# Mutating a nanobody against a winged helix-turn-helix protein

A glutamate on a strand, with a histidine and several leucines nearby, marked the binding site on a winged helix-turn-helix domain-containing protein from Halobacteriales. The binder was a nanobody, whose three variable loops are called CDR1, CDR2 and CDR3. Every structure here, and every gain, loss or tie in binding, was a computational estimate rather than a measurement.

Target sequence: MDRQSAHWMKREDERILEFLEEEGLSTASLISREVFESVSMGHVRERLHMLAGAELVGSLTTDRTHWELTQAGQRYLDGDLDAENQPRPRLGRVLRND

Starting nanobody, numbered sequentially along the chain: QVQLQESGGGLVQAGGSLRLSCAASGQTRDIYFMGWFRQAPGKEREFVALIILSSGRTYYADSVQGRFTISRDNAETTVYLQMNSLKPEDTAVYYCAARLSKVVNPGGGSFYWGQGTQVTVSS

Predicted starting complex, target first:
């Protein structure tokens, strides 16, 4: 059993984390174009905010447009961290228009 | 360890241009990205531009997109920030930054910082 996901995580989340592991820094626009065929930039942004709420990613910028993997995110990908034990992201706080 | 030396700041009229330089020394092979942040009086330090040294990929803050260009010297570990069409709101101390790791600690990433160079844009 390699990775231990949390109940709130979606399939896209691991693909986003894996891309950040490879690229180191990225934007929702680049992730949407490079990782997915049909997942919108808005949906990717929503997932990034959820992942940030669990401290699996962090924003380099105060406007939250440039994202990077945290050490907790790296440990999740390595199977060394149970995402259910991270801070719980607030499902109702994801910004729909972003 | 990495040391960063900035140069190129100064006073320029609005609409003008400046080119900042940052030379890295020390363990420069371990640098993941280099870039520029800026801080105006009373404000938090904000991202301006960065370049990932392995891929050459660049990222810009929205406020400078299309006006600023980050680049690197192929022969040296030196990055440049070409700042065109400068505005008074670009006035700030500009800091060169380097990061050795793709991954940040939960409390935030560690940067190596230069001492900063003042850019002042007069109207």
């Amino acid at each position: 059993m390699d990775r231990q996901s949390a109940h709130w995580m979606k399939r896209e989340d691991e693909r986003i984390l894996e891309f950040l592991e490879e690229e180191g820094l990225s934007t929702a626009s680049l992730i949407s174009r490079e990782v997915f065929e049909s997942v919108s930039m808005g949906h990717v942004r929503e997932r990034l905010h959820m992942l940030a709420g669990a401290e699996l990613v962090g924003s380099l910028t105060t406007d939250r447009t440039h994202w990077e993997l945290t050490q907790a995110g790296q440990r999740y990908l390595d199977g060394d961290l149970d995402a259910e034990n991270q801070p719980r992201p607030r499902l109702g706080r994801v910004l729909r228009n972003d | 360890q990495v040391q960063l030396q900035e140069s190129g700041g100064g006073l320029v009229q609005a609409g003008g241009s400046l080119r900042l330089s940052c030379a890295a020394s020390g363990q420069t092979r371990d640098i993941y990205f280099m870039g520029w942040f800026r801080q105006a009086p009373g404000k938090e330090r904000e991202f301006v531009a960065l370049i990932i040294l392995s891929s050459g990929r660049t990222y810009y803050a929205d406020s400078v997109q299309g006006r600023f260009t980050i680049s690197r010297d192929n022969a040296e570990t030196t990055v440049y920030l070409q700042m065109n069409s400068l505005k008074p709101e670009d006035t700030a101390v500009y800091y060169c930054a380097a990061r050795l790791s793709k991954v940040v600690n939960p409390g935030g990433g560690s940067f190596y910082w230069g001492q900063g160079t003042q850019v002042t844009v007069s109207s």

At the start, the binder's Arg99 formed a salt bridge with that glutamate, target Glu68. Further along CDR3, Val104 hydrogen-bonded backbone to backbone with target Leu69 and Gln71. CDR2 covered target Leu25 and its neighbours, while framework Phe47 rested on target Leu60, Thr61 and His66. Each trial was built on the best design so far, the current lead.

## Trial 1: G107Y

Predicted binding after G107Y was about on par with that of the starting design. Neither glycine nor tyrosine at this CDR3 position touched the target steadily, and binder Val104 lost its packing on target Thr70. The added ring apparently found no partner, and the mutation was dropped.

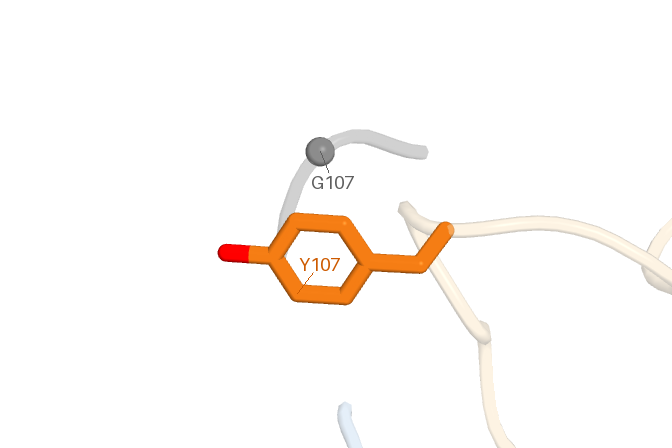
G107Y with the old binder laid onto the new pose, the old side chain gray and the new one orange; target residues, blue in close-ups, are too distant to be drawn here. Each close-up shows one of several predicted models, with close polar atoms joined by dashes; the text goes by what most predictions agree on, which may be fewer bonds.

## Trial 2: I52A and R57E

Adding I52A and R57E was expected to weaken binding. In CDR2, Ile52 had grazed target Glu23, while Arg57 had formed a salt bridge with it and lain against target Leu30. The variant could not be placed with confidence, so its contacts were unknown. A glutamate facing Glu23 might have turned attraction into repulsion, though shortening Ile52 could also have contributed.

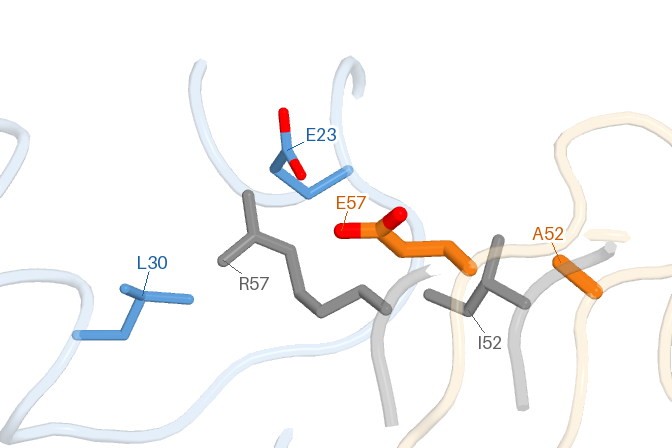
R57E and I52A with target Glu23 and Leu30.

## Trial 3: T28V and P106L

The modelled affinity of the T28V, P106L variant was higher than that of the current lead. Position 28 in CDR1 had no steady contact before or after. In CDR3, Pro106 had only brushed target Glu55, whereas Leu106 packed against Glu55 and Thr70. Leucine can reach the nonpolar carbons of such polar residues, which made it the likelier contributor, although it was not tested alone. Both mutations were carried forward.

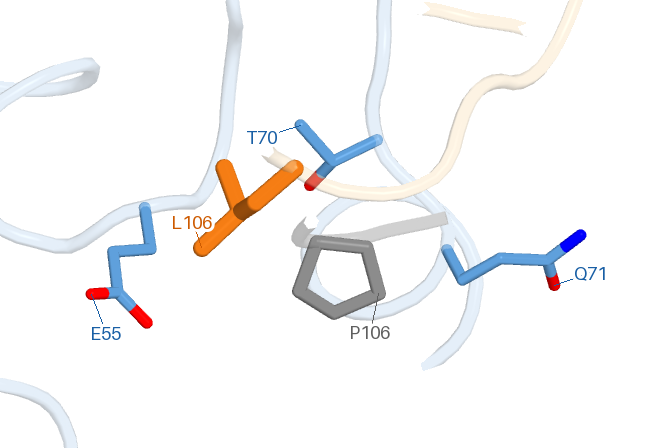
P106L with target Glu55, Thr70 and Gln71.

## Trial 4: Y59R and F111D

In the Y59R, F111D variant, the computed bond with the target was weaker than in the current lead. Tyr59 in CDR2 had hydrogen-bonded to the backbone of target Leu25 and packed on Leu25, Ser26, Thr27 and His66. Phe111 in CDR3 had leaned on target Leu60. No reliable pose emerged. Flexible arginine may have been a poor substitute for the flat tyrosine ring, but this trial could not separate the mutations.

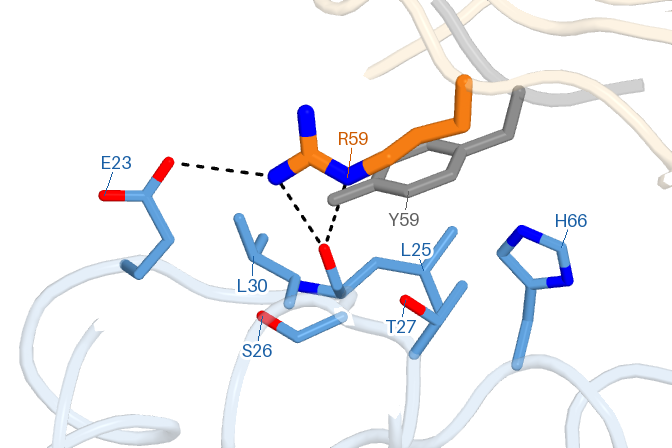
Y59R with target Leu25, Ser26, Thr27 and His66.

## Trial 5: K102Y, V104H and L106N

With K102Y, V104H and L106N, the modelled complex seemed far more loosely bound. In CDR3, Lys102 had hydrogen-bonded to the backbone of target Glu22 and touched Gly24. Val104 had packed on target Glu68 and Thr70 besides making its backbone bonds, and Leu106 had covered Glu55 and Thr70. The new pose was uncertain. Replacing the lysine and both aliphatic side chains plausibly spoiled the loop's fit.

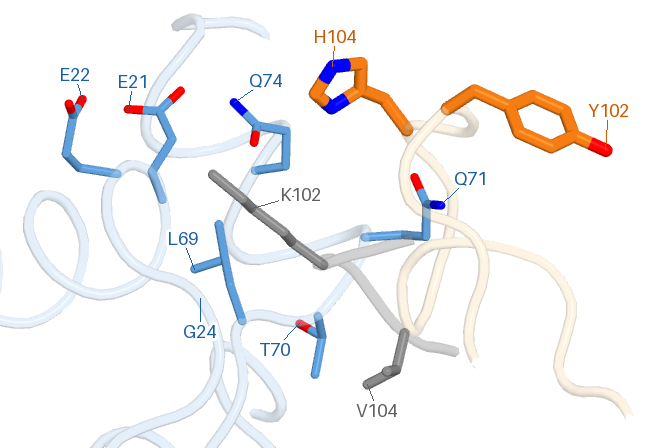
V104H and K102Y laid onto the earlier design's pose, with target Glu22, Gly24, Leu69 and Thr70.

## Trial 6: R57N, R99H and V103Y

Binding after R57N, R99H and V103Y was predicted to be far worse than that of the current lead. The arginines had paired with target Glu23 and Glu68 respectively, and Val103 in CDR3 had nestled against target Leu69, Thr70 and Gln71. No dependable structure resulted. Neutral asparagine and short, mostly uncharged histidine probably could not sustain those salt bridges, and tyrosine may have been too bulky.

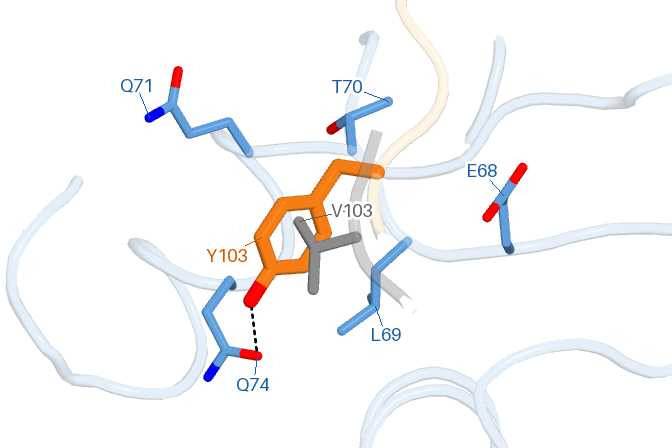
V103Y with target Leu69, Thr70 and Gln71.

## Trial 7: G107Y and S110N

Adding G107Y and S110N was expected to tighten binding. In CDR3, Tyr107 now brushed target Glu55, while position 110 still had no steady contact. Elsewhere, binder Arg57 lost its salt bridge with target Glu23, and Tyr59 its packing on Ser26. These contacts did not explain the gain. G107Y had been neutral before, but the background had since changed, so S110N could not take sole credit. Both were kept.

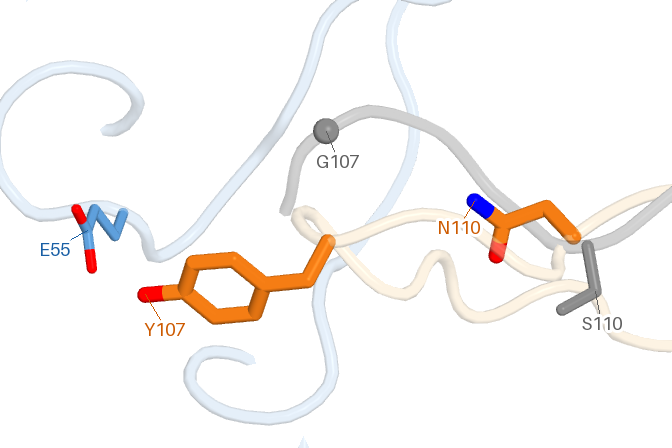
G107Y and S110N with target Glu55.

## Trial 8: R99Y and Y107K

The computed affinity of the R99Y, Y107K variant was far lower than that of the current lead. Arg99 had paired with target Glu68, and Tyr107 had lightly touched Glu55. The variant's placement was unreliable. Tyrosine cannot form a salt bridge, which was a plausible cost, and a lysine near Glu55 evidently did not rescue the design.

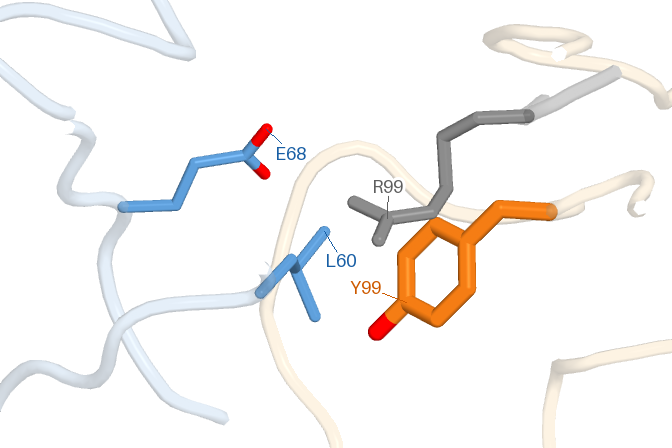
R99Y with target Leu60 and Glu68.

## Trial 9: K102W and L106I

In the K102W, L106I variant, the predicted bond was much weaker than in the current lead, and the pose was unresolved. Lys102 had reached the backbone of target Glu22, near the end of an acidic helix, where a slender positive side chain probably fitted better than an aromatic ring. Isoleucine branches closer to the backbone than leucine, so it may also have disturbed the packing on target Glu55 and Thr70.

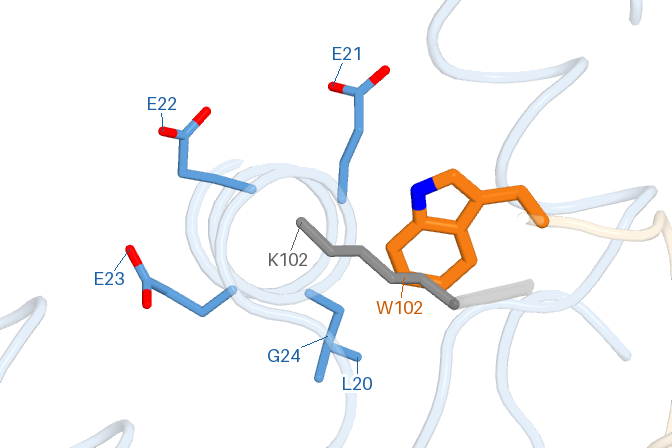
K102W laid onto the earlier design's pose, with target Glu21, Glu22, Glu23 and Gly24.

## Trial 10: F33L and F111L

With F33L and F111L, the complex seemed far more loosely bound in the model. Phe33 in CDR1 had only skimmed target Leu25 and Glu68, and Phe111 had packed on Leu60. No trustworthy pose was found. Such modest contacts hardly explained so large a drop, though either ring might have supported the binder's own loops.

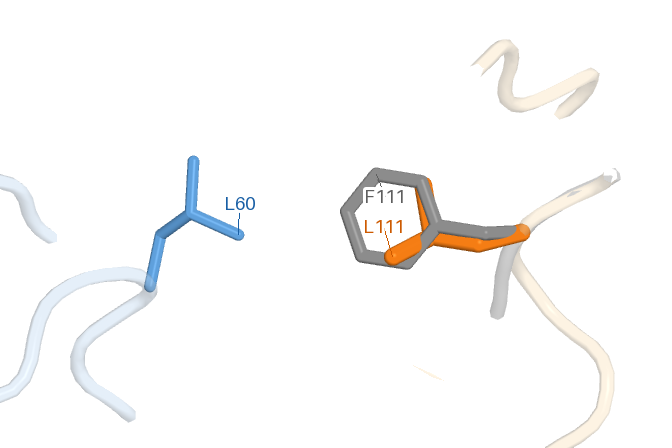
F111L with target Leu60.

## Trial 11: G109N

Predicted binding after G109N was better than that of the current lead. Neither residue at this CDR3 position contacted the target steadily, but binder Tyr107 now packed on target Glu55. Asparagine is less flexible than glycine and may have settled the loop, helping its neighbour indirectly. The mutation was carried forward.

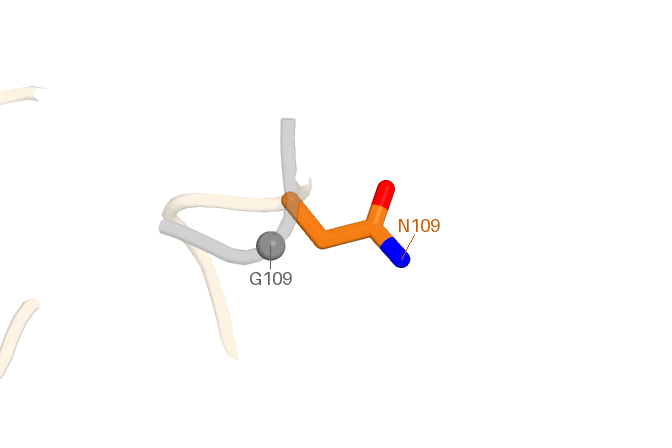
G109N, with no target residue near enough to be drawn.

## Trial 12: N105L and L106W

Adding N105L and L106W was expected to make binding much weaker. In CDR3, Asn105 had lain against target Gln71, and Leu106 against Glu55 and Thr70. The new contacts could not be established. Leucine lacks the polar amide that may have suited Gln71, and tryptophan may have overfilled the neighbouring space.

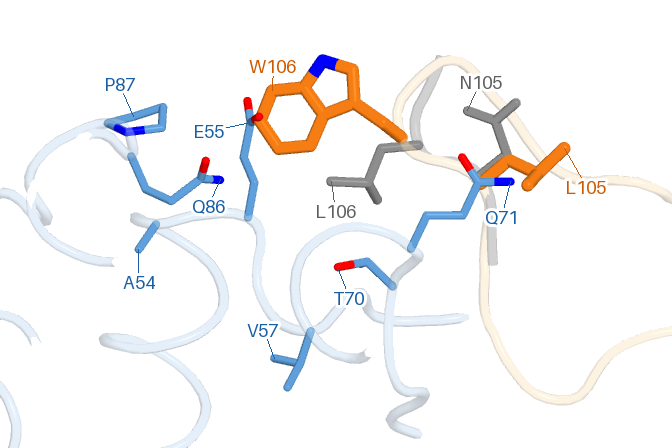
L106W and N105L laid onto the earlier design's pose, with target Glu55, Thr70 and Gln71.

## Trial 13: V104W, N105Y and L106Y

The modelled affinity of the V104W, N105Y, L106Y variant was far lower than that of the current lead, with no convincing pose. The original residues had fitted closely along target Glu68 to Gln71 and against Glu55. Consecutive aromatic rings probably crowded this stretch, holding the binder's backbone too far away to hydrogen-bond.

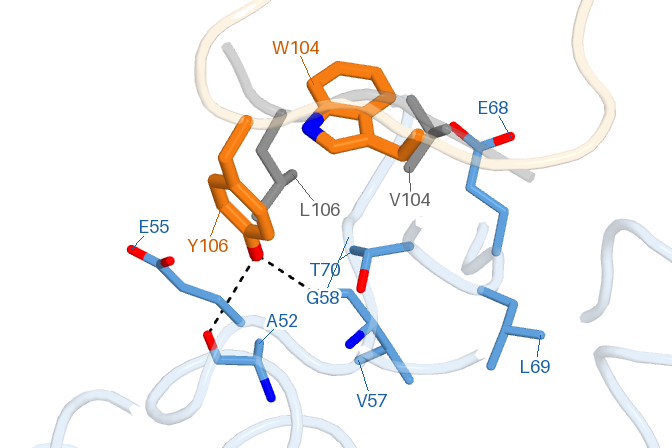
V104W and L106Y with target Glu55, Glu68, Leu69 and Thr70.

## Trial 14: R29S, V103I and F111D

In the R29S, V103I, F111D variant, the computed bond was stronger than in the current lead. Position 29 in CDR1 had no steady contact either way. Ile103 packed on target Leu69, Thr70, Gln71 and Gln74 as valine had, perhaps more fully, while Asp111 gave up the contact with Leu60. The gain could not be assigned to one mutation, and all were kept. Phe111 was thus dispensable here, which cast suspicion on Y59R in trial 4 and F33L in trial 10.

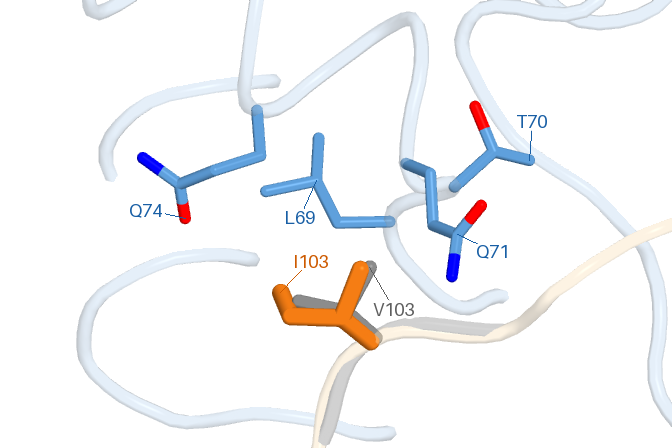
V103I with target Leu69, Thr70, Gln71 and Gln74.

## Trial 15: F33Y and N105L

With F33Y and N105L, the predicted complex seemed far more loosely bound. Phe33 had grazed target Leu60, and Tyr33 grazed Leu25 and Glu68 as well. Leu105 lost the packing on target Gln71, and binder Val104 lost its backbone hydrogen bond to that residue. N105L may have loosened this stretch, consistent with trial 12, though F33Y could have shared the blame.

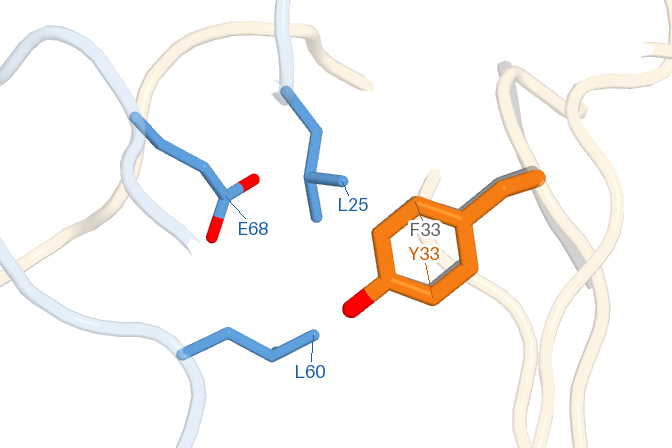
F33Y with target Leu25, Leu60 and Glu68.

## Trial 16: F33L, Y59F and R99L

Binding after F33L, Y59F and R99L was predicted to be far worse than that of the current lead, and the pose was indeterminate. Phe33 had lightly touched target Leu60. Y59F removed the hydroxyl that presumably bonded to the backbone of target Leu25, and R99L removed the charge that paired with Glu68. Nonpolar replacements likely left those target groups without partners.

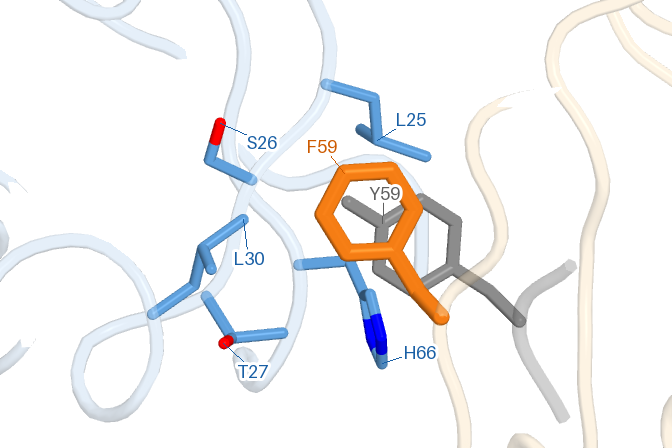
Y59F with target Leu25, Thr27 and His66.

## The final design

The best design came from trial 14 and carried T28V, R29S, V103I, P106L, G107Y, G109N, S110N and F111D. It was predicted to bind far better than the start, with a confidently modelled interface in which Tyr107 also hydrogen-bonded to target Glu55.

Final sequence: QVQLQESGGGLVQAGGSLRLSCAASGQVSDIYFMGWFRQAPGKEREFVALIILSSGRTYYADSVQGRFTISRDNAETTVYLQMNSLKPEDTAVYYCAARLSKIVNLYGNNDYWGQGTQVTVSS

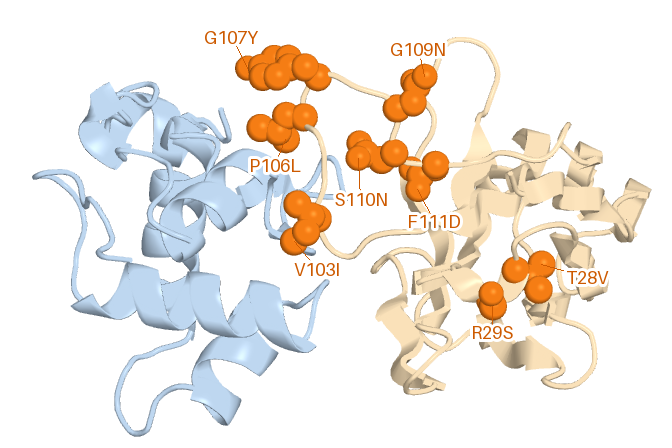
The whole final complex, with the target pale blue, the binder pale orange and side chains that differ from the start as orange spheres.

## What this target wanted from a binder

The predictions favored a CDR3 fitted closely along target Glu68 to Gln74. That meant arginine at binder position 99 for the salt bridge, compact branched residues at 103 and 104, and asparagine at 105 beside target Gln71. Leu106 and Tyr107 covered target Glu55, apparently helped by Asn109. Across the site, Lys102 reached the backbone of target Glu22, and Tyr59 supplied both a ring and a hydrogen bond at Leu25. Framework Phe37 and Phe47 covered target Leu60 but were never varied.

The predictions disfavored designs that put aromatic rings at binder positions 102 to 106, replaced Arg99, Tyr59 or Phe33, or set an acid at 57 facing target Glu23. These warnings all came from combined mutations, so each remained an inference. Neither the Arg57 salt bridge nor the Phe111 contact was needed for the best predicted binding.